The binder covers a stretch of β-sheet and bordering loops on a GNAT family acetyltransferase from Actinomycetes, a surface that mixes aromatic side chains with polar and charged ones. It is a 92-residue minibinder that meets the target mainly with two helices. All structures and binding effects here come from computation, not experiment.

Target sequence: MRTFGEYELDDDRARLDLDVVWKFLSTEAYWGRWRTREQVEAAIDGSWRVVGAYRGSGQVGFARAFSDGVSSAYLADVFVVDSARGSGLGKEIVREMIDNGPGAQFRWMLHTADAHGLYRQFGFAEHTRGHYLEREGPNSANFVANAGR

Starting binder: SDDDEDSATVEFEMKRKDKKGELREVKLRVKFNKKYLFQDLMNLAEMLDEYFSPEELHQLMNEMYFILKAGKKSGKSLREIAEGIAAVVAAS

Co-folded model of the target and the binder:
């Protein structure tokens, strides 16, 4: 758990408010309309790590990640609710997931339609069509050689 | 035979519109290595960015990761996992 102004950042899954997460992902997120509530809950449950952002007892932000736990991770479903925007909280959620967690030395990947400026601050760079962003880890050269084509 | 016990090569098929708006079949050959399975999935995600929207990729990543995790937990072979991933992409 880490404090940022009036907010707390916490990776404890038991603290998540699944109603808040479901509401945002099903109504506000352009990438989330395809899922049912059961699919969202299963995706959260299956995640390698989650980060929630809280103002008192109320959840106001979220992120989750996929990972092998050893070298690589994928960042998914990052959001901040409207009432908490403009405070830098989204940047701190990403920092807590990537730089301030067990995956700090991993290769990180994500897809985004419109948040490139945020992720460039964490060392992500565009690769192909501009939606795929990657941050290299210390040993990612051997990973590329083993990808197969 | 040709398959290494630690690797499997699988064809991925998808239909994408060309510049004239006509659906064309796209095929990718992807080698999965048992030791680097998640990294190979991530490299596949990079390749798929050329063919899918960010919304589609979010859905595909979630489904492909689930297949990988469930397959490893249930003891499926590398080929079975890779073919399951290929089937999700083909259905998209």
């Amino acid at each position: 758990m880490r404090t940022f102004g009036e907010y707390e950042l916490d990776d404890d899954r038991a603290r998540l408010d699944l109603d808040v997460v479901w509401k945002f992902l099903s109504t506000e997120a352009y990438w989330g309309r395809w899922r049912t509530r059961e699919q969202v809950e299963a995706a959260i449950d299956g995640s390698w790590r989650v980060v929630g952002a809280y103002r008192g007892s109320g959840q106001v932000g979220f992120a989750r990640a996929f990972s092998d736990g050893v070298s690589s991770a994928y960042l998914a479903d990052v959001f901040v609710v409207d009432s908490a925007r403009g405070s830098g909280l989204g940047k701190e959620i990403v920092r807590e997931m990537i730089d301030n967690g067990p995956g700090a030395q991993f290769r990180w990947m994500l897809h985004t339609a419109d948040a490139h400026g945020l992720y460039r601050q964490f060392g992500f760079a565009e690769h192909t069509r501009g939606h795929y962003l990657e941050r290299e880890g210390p040993n990612s050269a051997n990973f590329v050689a083993n990808a197969g084509r | 035979s040709d398959d290494d016990e630690d690797s499997a090569t699988v064809e991925f098929e998808m239909k994408r519109k060309d510049k004239k708006g006509e659906l064309r079949e796209v095929k990718l050959r992807v080698k999965f290595n048992k030791k680097y399975l998640f990294q190979d999935l991530m490299n596949l995600a990079e390749m798929l960015d050329e063919y899918f929207s960010p919304e589609e990729l979010h859905q595909l990543m979630n489904e492909m990761y689930f297949i990988l995790k469930a397959g490893k937990k249930s003891g499926k072979s590398l080929r079975e996992i890779a073919e399951g991933i290929a089937a999700v992409v083909a259905a998209s």

Each variant is built on the best design so far, the incumbent, and compared with it. Residues belong to the binder unless labelled as the target's.

## Variant 1: position 52

Glutamate in place of Phe52 gives a predicted loss. Phe52, in the loop between the helices, makes a backbone hydrogen bond to target Arg129, whereas glutamate holds no lasting contact. Asp49 and Glu50 also lose hydrogen bonds, so the phenylalanine may keep this stretch in shape.

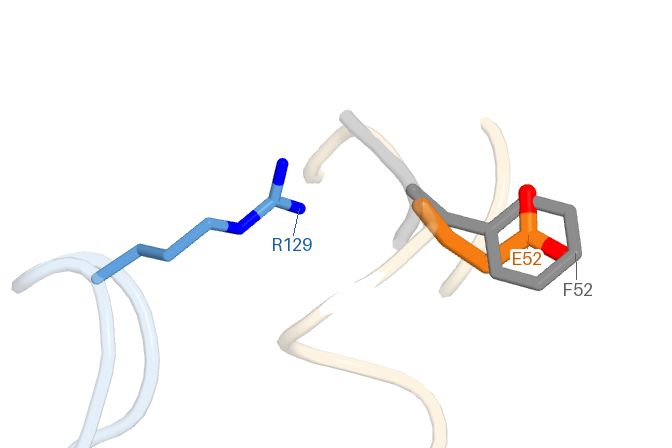
Glutamate (orange) in place of Phe52 (gray), with target Arg129 (blue). Here and below, any dashes link polar atoms that lie close in one sampled model; a bond that most other predictions lack is treated as absent in the text.

## Variant 2: position 66

Methionine in place of Phe66 is predicted to strengthen binding, and this variant becomes the incumbent. The ring, on helix 2, has no stable contact, while methionine grazes target Ala42 and Gly46. A flexible chain may settle more easily against these small residues, although Tyr65 loses a hydrogen bond.

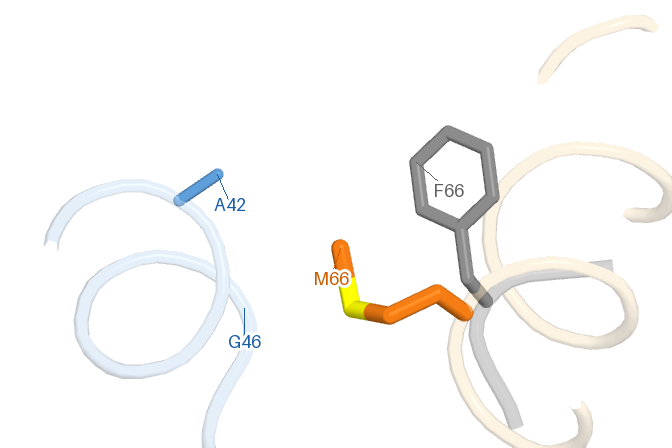
Methionine in place of Phe66, with target Ala42 and Gly46.

## Variant 3: position 42

With isoleucine in place of Met42, predicted affinity is much lower. Both side chains reach from helix 1 to target Tyr74 and Met109, but the binder shifts. Branching near the backbone probably fits here less well than methionine's slender chain.

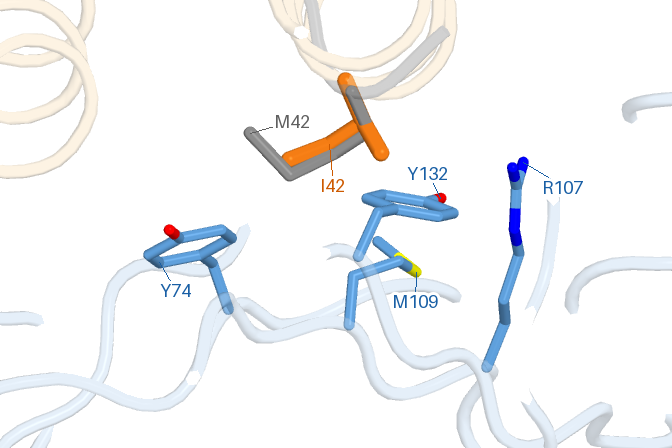
Isoleucine in place of Met42, with target Tyr74, Arg107, Met109 and Tyr132.

## Variant 4: position 61

Leucine in place of Met61 is expected to hurt badly. From helix 2, methionine spans target Tyr74 and His111. Leucine keeps only the tyrosine, and Ala45 loses its backbone hydrogen bond to target His111. Reach and shape seem to matter beyond hydrophobicity.

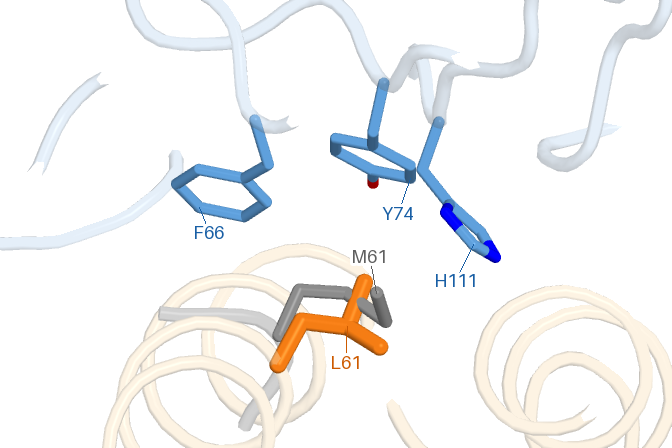
Leucine in place of Met61, with target Phe66, Tyr74 and His111.

## Variant 5: positions 46 and 58

Glycine in place of Glu46, together with asparagine in place of His58, yields a predicted gain, and both carry forward. On helix 1, Glu46 hydrogen-bonds to target His127 but sits near the like charge of target Glu134. Glycine only brushes target Met109, His111 and Tyr132. On helix 2, His58 contacts target Trp31 and the backbone of target His111, while asparagine lightly meets the target from Tyr74 to Asp77 and at His111.

The binder shifts, Met42 gains contact with target Arg107, and Tyr65 recovers its hydrogen bond. Less repulsion or less bulk may allow better seating, but neither mutation can be credited alone.

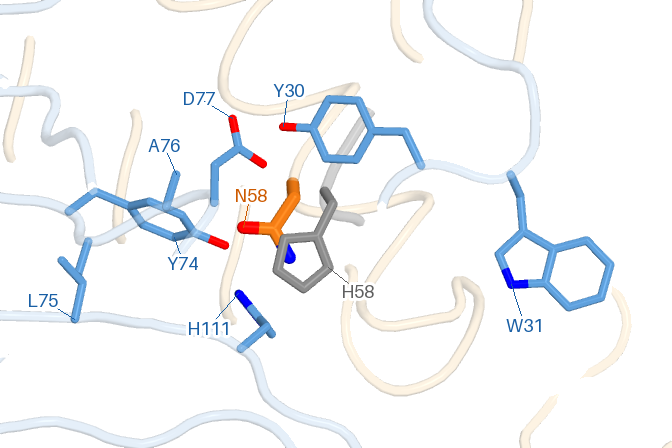
Asparagine in place of His58, with target Trp31, Tyr74, Asp77 and His111.

## Variant 6: position 39

Glutamate in place of Gln39 leaves predicted affinity about the same, and the incumbent stays. As the binder shifts, this helix 1 residue keeps its hydrogen bond to target Ser71, adds one to target Ser72 and leaves target Phe143. Repulsion from nearby target Asp68 may offset the new bond.

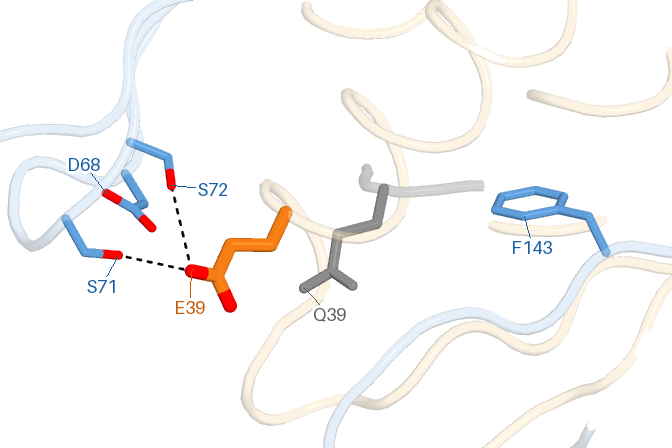
Glutamate in place of Gln39, with target Asp68, Ser71, Ser72 and Phe143.

## Variant 7: position 65

Lysine in place of Tyr65 brings a large predicted loss. The tyrosine, on helix 2, rests against target Phe66 and hydrogen-bonds to the backbone of target Ser67. The variant cannot be placed reliably, so its contacts are unknown, but a flexible, charged chain is unlikely to replace both ring and hydroxyl.

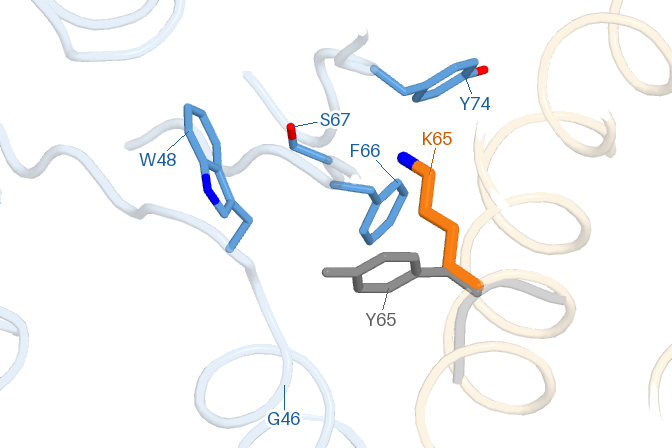
Lysine in place of Tyr65, overlaid on the earlier pose, with target Phe66 and Ser67.

## Variant 8: positions 38 and 61

Leucine in place of Phe38, with phenylalanine in place of Met61, is predicted to weaken binding sharply. Phe38, on helix 1, covers target Phe66, Ser67, Asp68, Ser72 and Ala73, and leucine loses the first and last of these. Phenylalanine at 61 keeps methionine's contacts with target Phe66 and Tyr74. An underfilled site at 38, a rigid ring at 61, or both could be responsible.

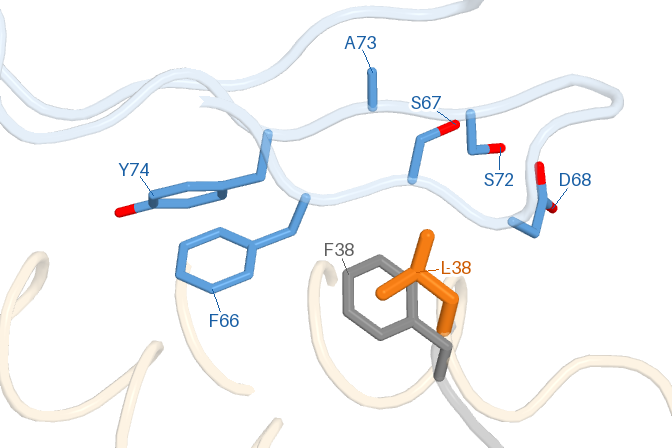
Leucine in place of Phe38, with target Phe66, Ser67, Asp68, Ser72 and Ala73.

## Variant 9: position 47

Isoleucine in place of Met47 makes no appreciable predicted difference and is not kept. Methionine has no persistent contact from this helix 1 position, while isoleucine reaches target Tyr132 and Leu133. Added hydrophobic contact does not necessarily pay.

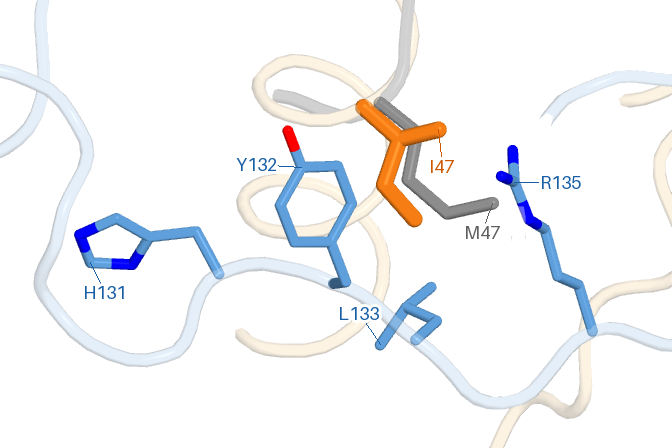
Isoleucine in place of Met47, the old binder overlaid on the new pose, with target Tyr132 and Leu133.

## Variant 10: positions 49 and 59

Predicted affinity is far lower with leucine in place of Asp49 and aspartate in place of Gln59. On helix 1, leucine keeps Asp49's contacts with target Arg129 and Tyr132 but loses target His111. On helix 2, position 59 trades target Arg33 for a hydrogen bond to target Trp34. The binder moves, and Met42 leaves target Arg107. Removing an acid beside an arginine may be costly, though the two effects cannot be separated.

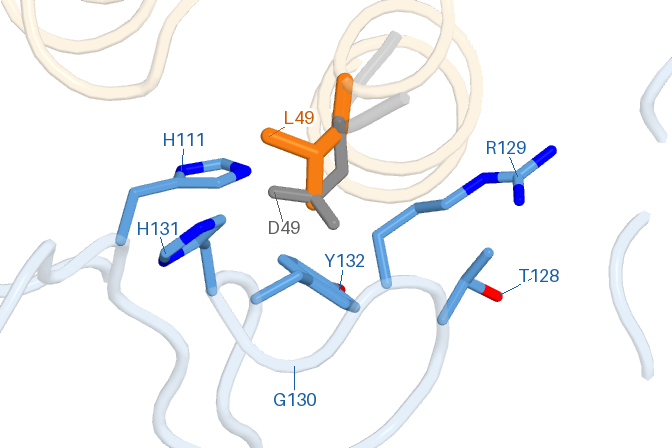
Leucine in place of Asp49, with target His111, Arg129 and Tyr132.

## Variant 11: positions 38 and 55

Tryptophan in place of Phe38, plus leucine in place of Glu55, is expected to hurt considerably. Tryptophan hydrogen-bonds to target Ser72 but gives up target Ala73, and position 55, on helix 2, moves from target Trp31 to Tyr30. Met42 again loses target Arg107. The larger ring may disturb the seating of helix 1, but either mutation could be at fault.

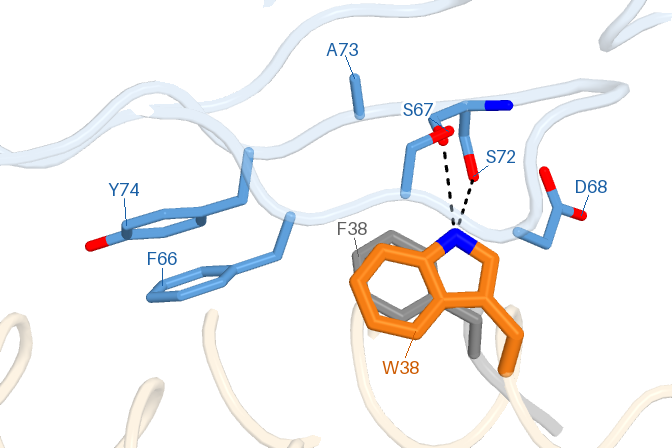
Tryptophan in place of Phe38, with target Phe66, Asp68, Ser72 and Ala73.

## Variant 12: position 45

For phenylalanine in place of Ala45, the predicted loss is large. The alanine's backbone, in helix 1, hydrogen-bonds to target His111, which phenylalanine only skims. The binder shifts, and Met42 loses target Ser72, Ala73 and Arg107 while gaining target Tyr74. There appears to be too little room for a ring.

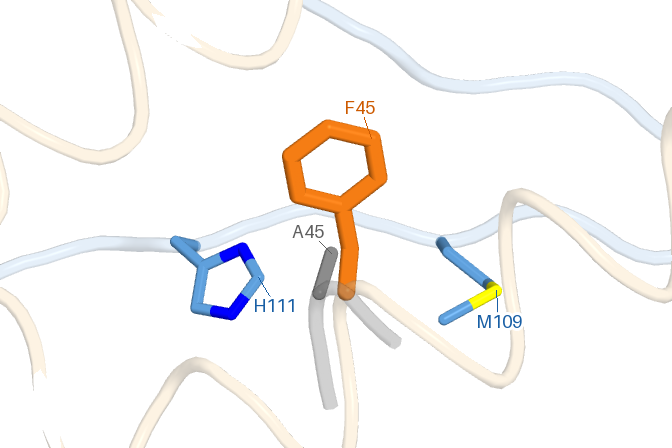
Phenylalanine in place of Ala45, with target Met109 and His111.

## Variant 13: position 3

With asparagine in place of Asp3, predicted binding is essentially unchanged, and the incumbent stands. Neither residue makes lasting contact with the target from this N-terminal loop, which probably explains why the charge matters little.

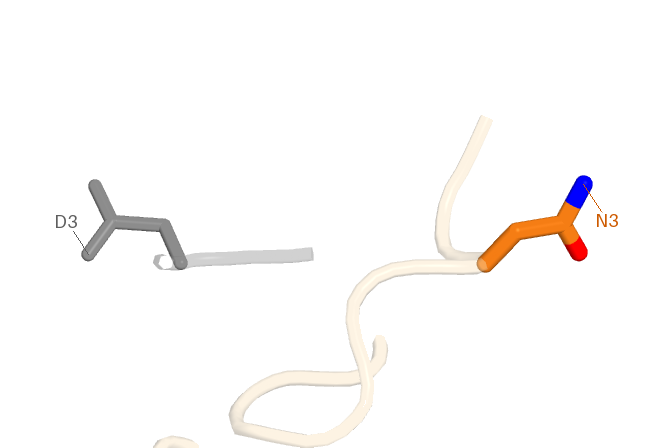
Asparagine in place of Asp3, the old binder overlaid on the new pose, with no target residue close enough to draw.

## Variant 14: position 62

Serine in place of Asn62 is expected to help, and it joins the incumbent. Both residues, on helix 2, hydrogen-bond to target Arg64 and lie against target Phe66, so the contacts do not explain the gain. Serine may make the same bond with less crowding.

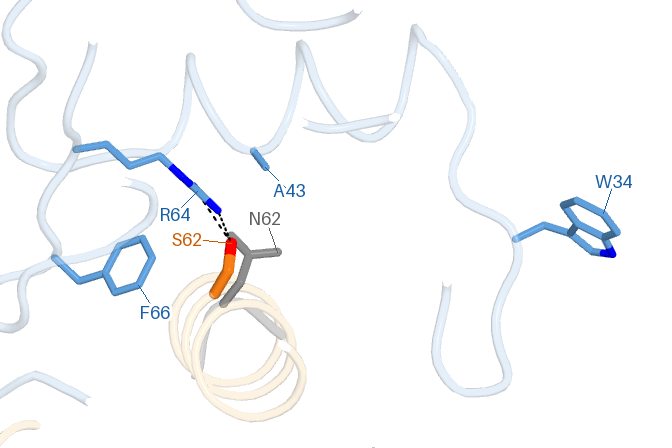
Serine in place of Asn62, with target Arg64 and Phe66.

## Variant 15: position 54

Alanine in place of Pro54 is predicted to be roughly neutral and is not adopted. At the start of helix 2, alanine retains target His111, Thr112 and Ala113 and loses only target His131, a contact that seems dispensable.

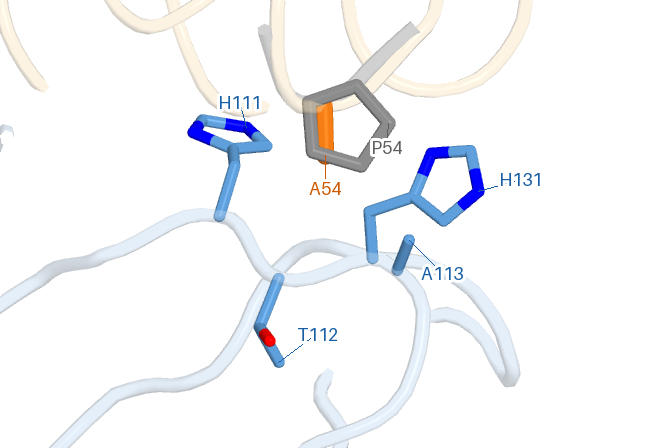
Alanine in place of Pro54, with target His111, Thr112, Ala113 and His131.

## Variant 16: position 65

Phenylalanine in place of Tyr65 is predicted to weaken binding greatly. The ring still meets target Phe66, but the hydrogen bond to the backbone of target Ser67 disappears, the binder shifts, and Met42 loses target Arg107. Since only the hydroxyl is removed, it likely helps fix the binder's position.

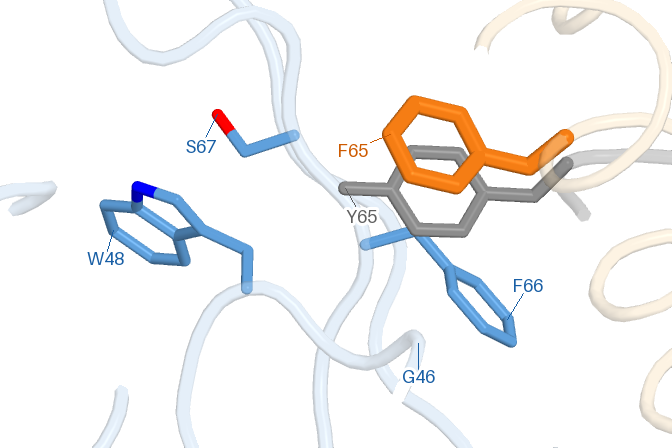
Phenylalanine in place of Tyr65, with target Phe66 and Ser67.

## Variant 17: position 61

Threonine in place of Met61 lowers predicted affinity. It still touches target Phe66 and Tyr74, but Met42 trades target Ser72, Ala73 and Arg107 for target Tyr74. Along with the leucine result, this suggests that a long, unbranched chain fills the space best.

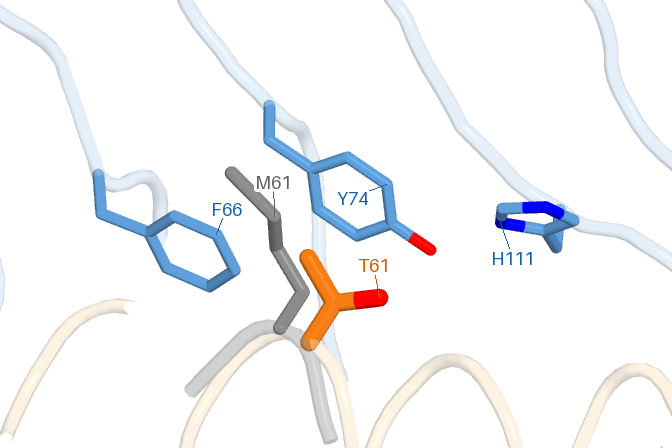
Threonine in place of Met61, with target Phe66, Tyr74 and His111.

## The resulting design

The best design is variant 14, which carries glycine in place of Glu46, asparagine in place of His58, serine in place of Asn62 and methionine in place of Phe66. Its interface is modelled with confidence, and its predicted affinity is far higher than the starting binder's.

Final binder: SDDDEDSATVEFEMKRKDKKGELREVKLRVKFNKKYLFQDLMNLAGMLDEYFSPEELNQLMSEMYMILKAGKKSGKSLREIAEGIAAVVAAS

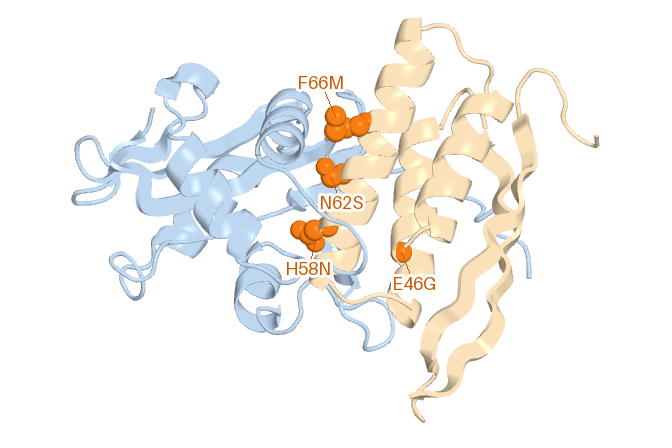
The final complex, with the target pale blue, the binder pale orange and the changed side chains as orange spheres.

## What this target wants

The predictions favor a closely fitted hydrophobic core on the target's sheet. Met42 lies against target Ala73, Arg107 and Met109, Met61 against target Phe66 and Tyr74, and Tyr65 supplies both a ring for target Phe66 and a hydroxyl for the backbone of target Ser67. Phe38 and Asp49 also look worth keeping, though they are changed only in pairs.

Around that core, the predictions favor small residues: alanine at 45 beside target His111, serine at 62 for target Arg64, and glycine at 46 together with asparagine at 58, which bonds to the backbone of target Asp77 in the final model. Flexible methionine suits position 66, facing target Ala42 and Ala43. Positions 3, 39, 47 and 54 tolerate the mutations tried.

The changes predicted to be worth avoiding are branched side chains at 42 or 61, a bulky ring at 45, glutamate at 52 and removal of the Tyr65 hydroxyl.